Biochemist: The target is a DUF4189 domain-containing protein from the Rhizobium/Agrobacterium group.

Target sequence: MSNWKRTATAVISALAFLGLGAATAHADSFGAISLSPKTGATGWSYDYSSRSEADEVAQSHCDRNAGDCRVAIWFKNGCGAVARGADGGWGSNWAPGSRRAQRAALAACSNHSDSCRVIRWQCSGAN

Starting minibinder: DNNDEEADRLAALLARLMRQLRQQYEAAGGMSPEEFQQMAQQQLAELGIEVRVRREGDILYIELTKGDDNAAIGIRLKA

Here is the predicted structure of the unmutated complex.
Amino acid sequence: MSNWKRTATAVISALAFLGLGAATAHADSFGAISLSPKTGATGWSYDYSSRSEADEVAQSHCDRNAGDCRVAIWFKNGCGAVARGADGGWGSNWAPGSRRAQRAALAACSNHSDSCRVIRWQCSGAN
Amino acid sequence: DNNDEEADRLAALLARLMRQLRQQYEAAGGMSPEEFQQMAQQQLAELGIEVRVRREGDILYIELTKGDDNAAIGIRLKA
């Protein structure tokens, strides 16, 4: 883990030169979850072809119910989750699977809030 | 075939960094969100991680982004 920056740099350079062999992958499936920290209202999206579309839809959903919505997490070919605690603190994360995403969100929330519960999770191109 | 393992490693890295950033913010004892963002961005820029810090009412929002991965927390600020 200590050399993540060097690994990422090398991978980017190597992939640029080796891109001719790129697989004909399935189109990416983006999703997002938006949250109102004040009220706990959420919005969500899935099955979009870009991050910006997924974010916009999730935000618009949340905005119908609250005025302080922010995208809490976005994900591609995976699952996202948001957990919220008793004091209104929250945490979000993602994973390839829904159960792992929920556990990661709970852990993120629990580092700074009590009584955290998953209040929304969603998958896109995954289960 | 190893996409799930790579995604798990990066998500775990962001979670650890988020814990460290939260602890740093609390230890600083009143650093402004703007100062904290600048400090955290300096620490994480060479890892390719973007840091955004905002305050909305009584909630401090911290988001980490690297490529296709992200994680975020909202912390209830004490009065």

All structures and outcomes here are computed predictions about the interface, not measurements.

The first mutant combines R9->A and A72->M. Binder R9 has no lasting target contact, while binder A72 rests against target W90 and pairs backbones with S92. Do the swaps improve the fit?

Structural biologist: No, predicted binding worsens, and the complex has no reliable arrangement. Methionine may crowd the paired strands, but the two swaps cannot be judged separately.

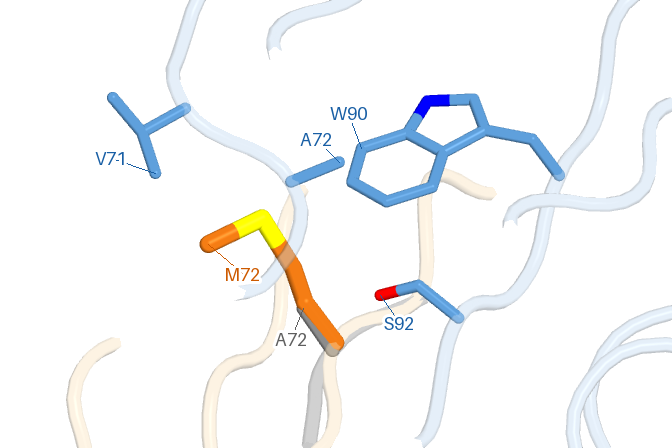
Binder A72->M near target V71, A72, W90 and S92, with the old side chain gray, the new one orange and target residues blue. The close-ups each come from a single predicted structure, whose polar contacts are dashed; a bond that most other predictions lack is treated as absent in the text.

Biochemist: Binder E46, in the second helix, has no regular partner on the target. Does E46->D leave binding intact?

Structural biologist: Yes, predicted binding is essentially untouched. Aspartate finds no partner either, so shortening the side chain while keeping its charge probably matters little.

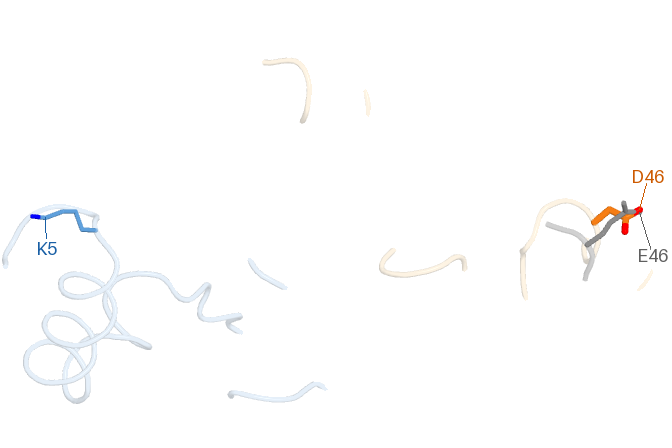
Binder E46->D, shown with target K5.

Biochemist: R9->E reverses a charge in the binder's first helix, where arginine makes no steady contact. Does this mutant gain or lose affinity?

Structural biologist: Neither; computed affinity is about the same, and glutamate also stays unengaged. That tolerance casts suspicion on A72->M in the earlier pair, without isolating it.

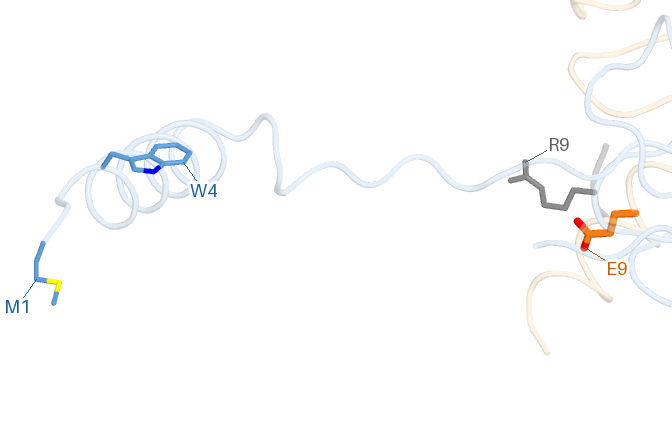
Binder R9->E, shown with target M1 and W4.

Biochemist: G74, in the binder's third strand, shares a backbone hydrogen bond with target W90. Does G74->S improve complementarity?

Structural biologist: No, modelled binding is far worse, and the binder cannot be placed with confidence. The close approach of the strands may leave no room for a side chain.

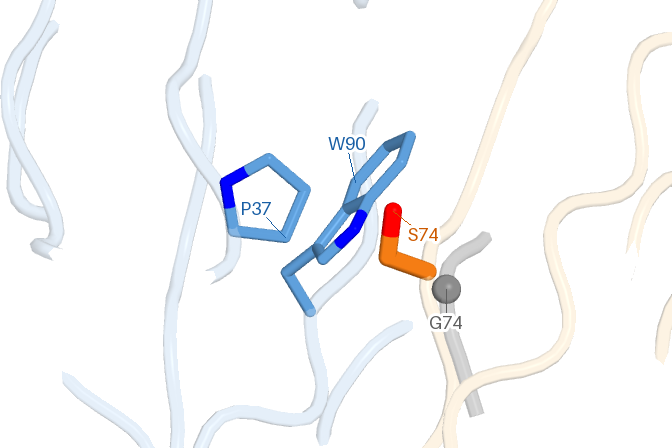
Binder G74->S overlaid on the earlier design's pose, with target P37 and W90.

Biochemist: Binder I59, in the second strand, touches target P37. Binder R76, in the third, lies against target D87 and hydrogen-bonds to its backbone. Do I59->L and R76->K leave binding intact?

Structural biologist: Yes, and predicted binding improves greatly, making this the incumbent, the design that further swaps build on. L59 still meets P37, binder K76 touches D87 without the hydrogen bond, and binder Y61 gains contact with target R70. The sheet may settle more comfortably, though neither swap can take sole credit.

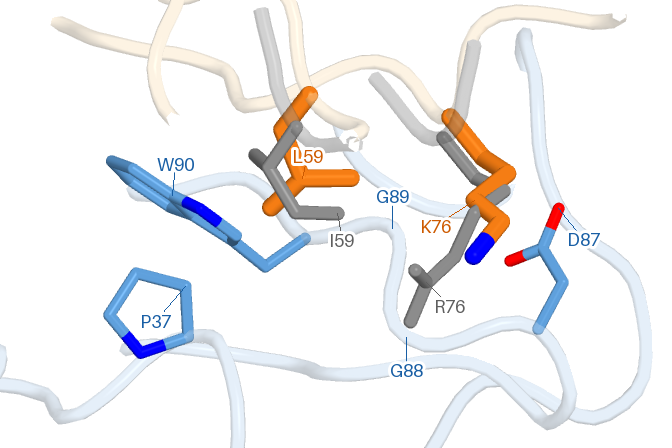
Binder I59->L and R76->K, with target P37, D87, G88, G89 and W90.

Biochemist: Binder Y61, in the second strand, now touches target R70 and W90 and hydrogen-bonds to R70. Tell me whether Y61->F gains or loses affinity.

Structural biologist: Neither; expected affinity holds level, and the incumbent stays. Phenylalanine keeps both packing contacts, suggesting the hydroxyl is dispensable. Among other shifts, binder D4 trades target P96 for a salt bridge with R100.

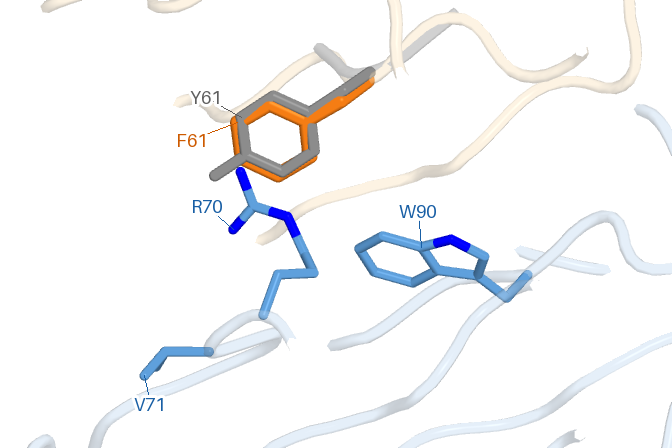
Binder Y61->F beside target R70, V71 and W90.

Biochemist: Binder L59 contacts target P37, and binder I75, in the third strand, contacts target H112. Do L59->K and I75->V improve the fit?

Structural biologist: No, predicted binding worsens sharply. V75 still reaches H112, but K59 loses P37, and the first helix's contacts shift. Charge at a nonpolar contact could be costly, as could the smaller valine.

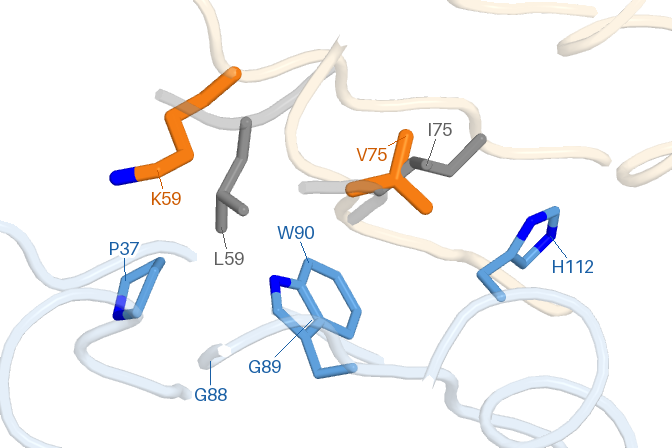
Binder L59->K and I75->V, with target P37, G88, G89, W90 and H112.

Biochemist: R22, in the binder's first helix, touches target H112 and hydrogen-bonds to the N111 backbone. Binder loop residue D68 contacts target W74 and forms a salt bridge with target K76. Does binding survive R22->L with D68->L?

Structural biologist: It is severely impaired in the prediction, which yields no dependable complex. Leucine's side chain can make neither polar interaction, so either loss might be responsible.

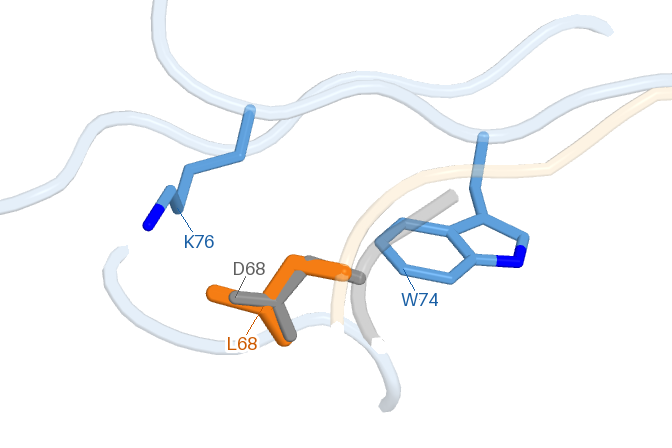
Binder D68->L beside target W74 and K76.

Biochemist: Take L59->R alone, replacing the binder's leucine against target P37. Does affinity rise or fall?

Structural biologist: Computed affinity falls steeply. Arginine still touches P37 and adds a hydrogen bond to the target's G88 backbone, but binder D68 loses target W74 and binder K76 loses target D87. As with lysine, a long, charged side chain seems poorly suited here, even with an extra bond.

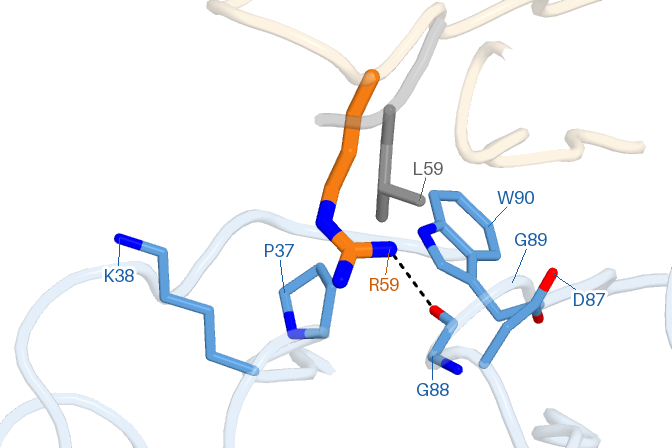
Binder L59->R among target P37, K38, D87, G88, G89 and W90.

Biochemist: In the binder's third strand, N70 touches target I73 and W74 and hydrogen-bonds to the latter's backbone, while I75 meets target H112. Do N70->H and I75->F improve complementarity?

Structural biologist: No, predicted binding is much worse, with no trustworthy placement to read contacts from. Either ring might be too bulky for this closely fitted strand.

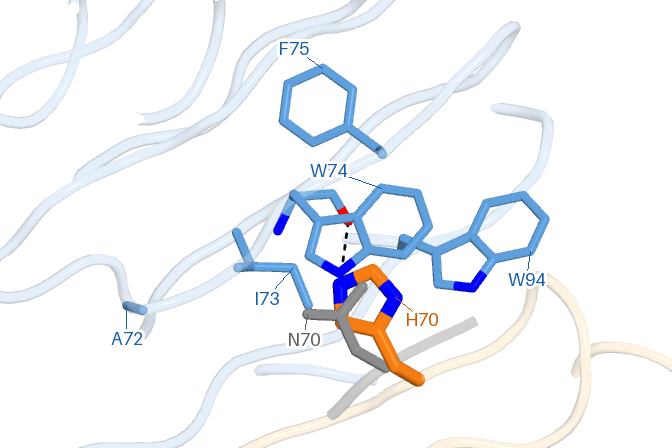
Binder N70->H among target A72, I73, W74, F75 and W94.

Biochemist: Does G74->V, at the binder glycine that pairs with target W90's backbone, leave binding intact?

Structural biologist: No, it badly impairs modelled binding, and no convincing complex emerges. Valine usually suits strands, yet it fares like serine, which points to a lack of space.

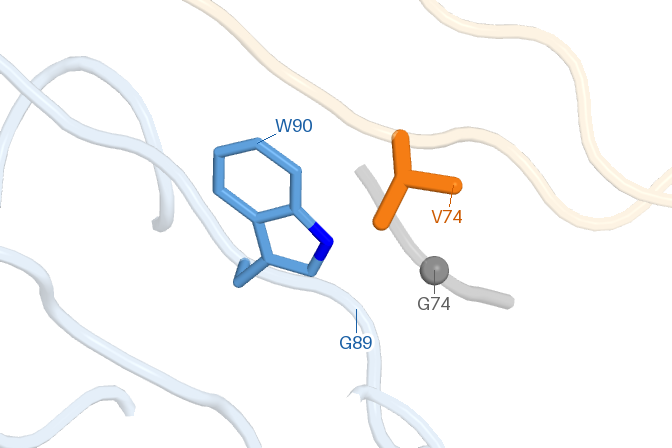
Binder G74->V beside target G89 and W90.

Biochemist: On the third strand, binder I73 nestles against target G91, A108 and H112, and binder K76 touches target D87. Does the mutant with I73->F and K76->R gain or lose affinity?

Structural biologist: It loses a great deal of predicted affinity, and its position on the target is uncertain. Phenylalanine may overfill the space between the target's strand and helix, though restoring arginine could also contribute.

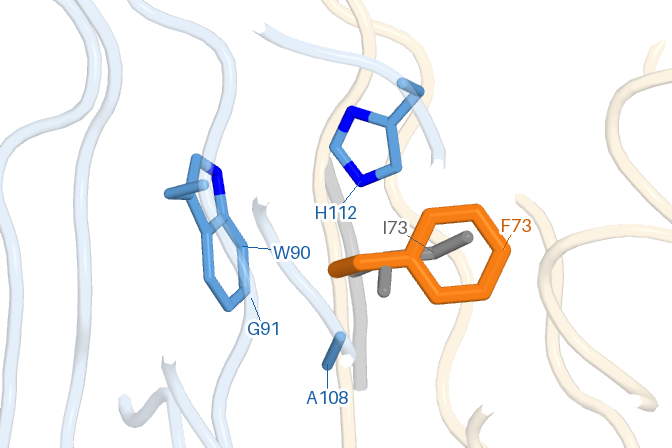
Binder I73->F among target W90, G91, A108 and H112.

Biochemist: Y61->V removes the binder ring that touches target R70 and W90, along with its hydrogen bond to R70. Does it improve the fit?

Structural biologist: Yes, predicted binding improves, and this becomes the incumbent. Valine keeps the W90 contact, and binder E63 gains a salt bridge with R70, although binder R22 loses its bond to target N111 and binder I73 leaves target G91. A compact, branched residue probably suits the strand and may free R70 for its new partner.

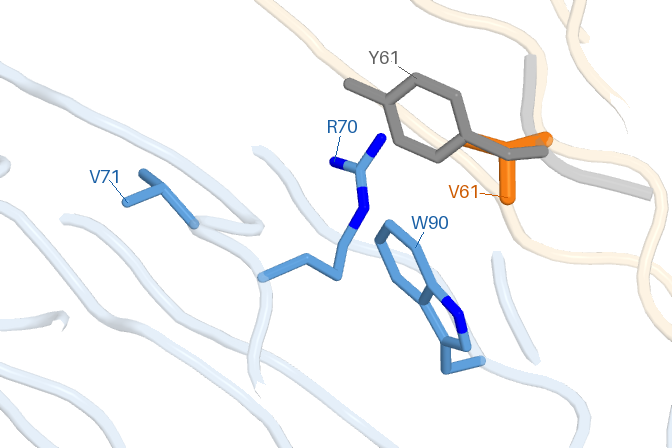
Binder Y61->V beside target R70, V71 and W90.

Biochemist: Does E63->R, reversing the charge of that second-strand partner of target R70, leave binding intact?

Structural biologist: Yes, computed binding is essentially unchanged, so the incumbent keeps E63. Arginine gives up the salt bridge but hydrogen-bonds to the backbones of target V71 and A72 and touches W74, plausibly an even trade.

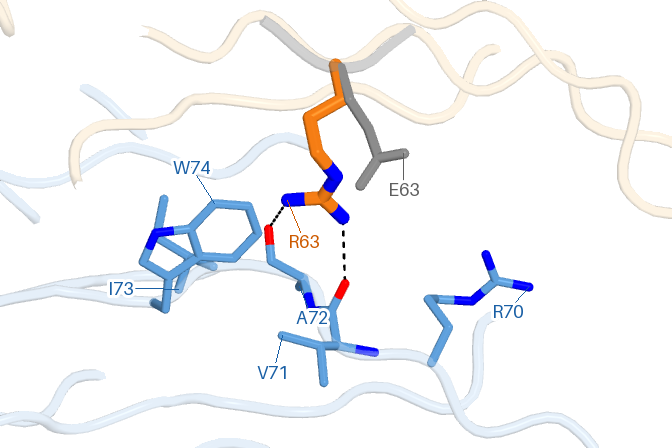
Binder E63->R alongside target R70, V71, A72, I73 and W74.

Biochemist: Binder V61 rests on target W90. Tell me whether V61->M gains or loses affinity.

Structural biologist: It loses affinity in the prediction. Methionine still meets W90, but the bridge from binder E63 to target R70 disappears. The longer, more flexible chain may disturb that pairing.

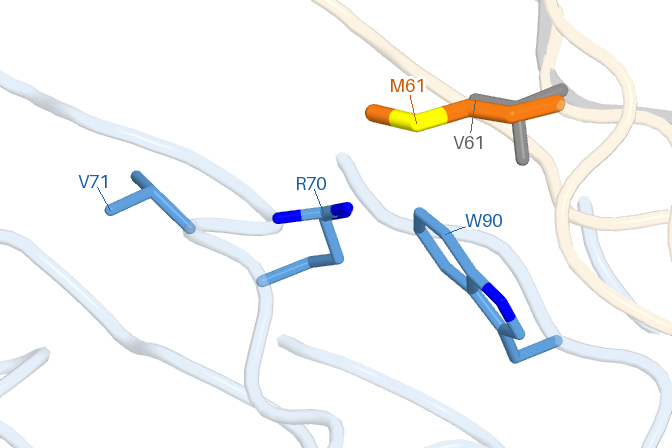
Binder V61->M beside target R70, V71 and W90.

Biochemist: Binder I75 leans on target H112. Does I75->Q improve complementarity?

Structural biologist: No, modelled binding worsens greatly, leaving no well-defined complex. Glutamine probably sacrifices both nonpolar packing and isoleucine's preference for a strand.

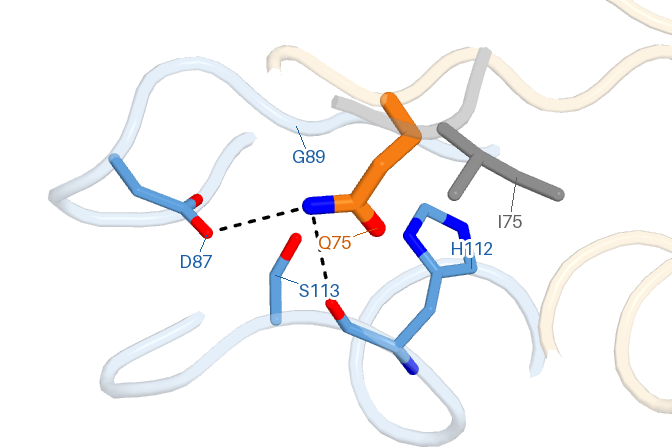
Binder I75->Q among target D87, G89, H112 and S113.

Biochemist: With V61 in place, binder I73 touches target A108 and H112, and binder K76 touches target D87. Do I73->F and K76->R leave binding intact in this background?

Structural biologist: No, they impair predicted binding, though less drastically than before. F73 keeps both contacts, and R76 touches D87 and bonds to its backbone. However, binder A7 loses target W94 and binder L59 loses target P37, so accommodating the larger pair may shift the binder.

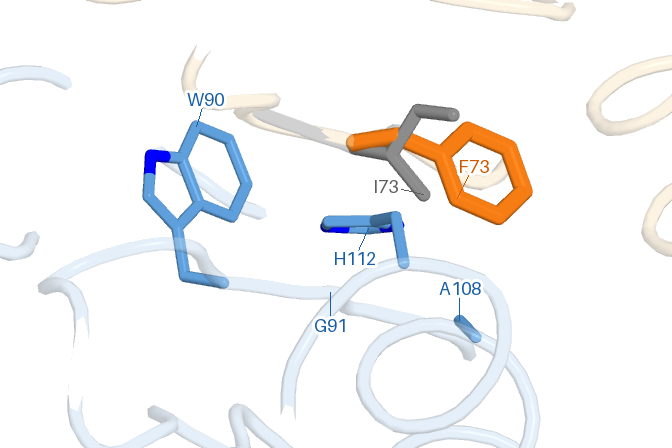
Binder I73->F, shown with target W90, G91, A108 and H112.

Biochemist: Binder D69, at the start of the third strand, touches target W94 and hydrogen-bonds to it. Does D69->Q gain or lose affinity?

Structural biologist: It gains predicted affinity and becomes the incumbent. Glutamine lies against W94 without the hydrogen bond, while binder R22 regains its bond to target N111 and binder A7 loses target P96. A longer, neutral side chain may suit the aromatic surface, but the contacts alone do not explain the gain.

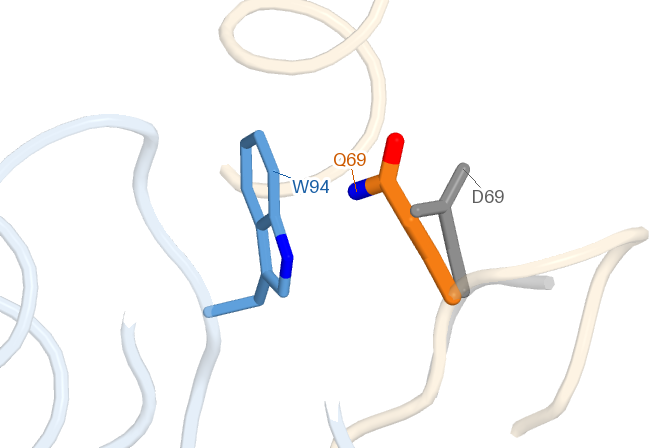
Binder D69->Q beside target W94.

Biochemist: Which design ranks highest overall?

Structural biologist: The one carrying I59->L, Y61->V, D69->Q and R76->K. It is predicted to bind far better than the start, with a confidently modelled interface.

Its sequence: DNNDEEADRLAALLARLMRQLRQQYEAAGGMSPEEFQQMAQQQLAELGIEVRVRREGDLLVIELTKGDQNAAIGIKLKA

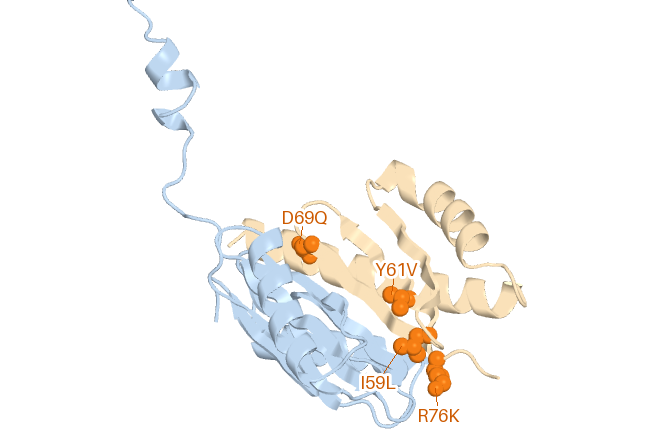
The whole final complex, with the target pale blue, the binder pale orange and side chains that differ from the start as orange spheres.

Biochemist: What does this target want from a binder?

Structural biologist: The predictions favor a binder strand that pairs backbones with target W90 and S92. Along it, they favor glycine at 74, nonpolar isoleucine at 75 against target H112, and glutamine over aspartate at 69 against target W94. Binder N70, A72 and I73 seem worth keeping, although their bulkier replacements appear only in double mutants.

On the neighboring strand, they favor leucine at 59 against target P37 and compact valine at 61 against target W90. Lysine at binder 76 has support only alongside other swaps. Around this core, binder D8 pairs with target R100, E56 and E63 with target R70, and D68 with target K76, while binder R22 reaches target N111 and H112.

Binder positions 9, 46 and 63 tolerate the single swaps examined. The predictions argue against a side chain at 74, positive charge at 59, glutamine at 75, methionine in place of valine at 61, and stripping the polar groups from 22 and 68 together.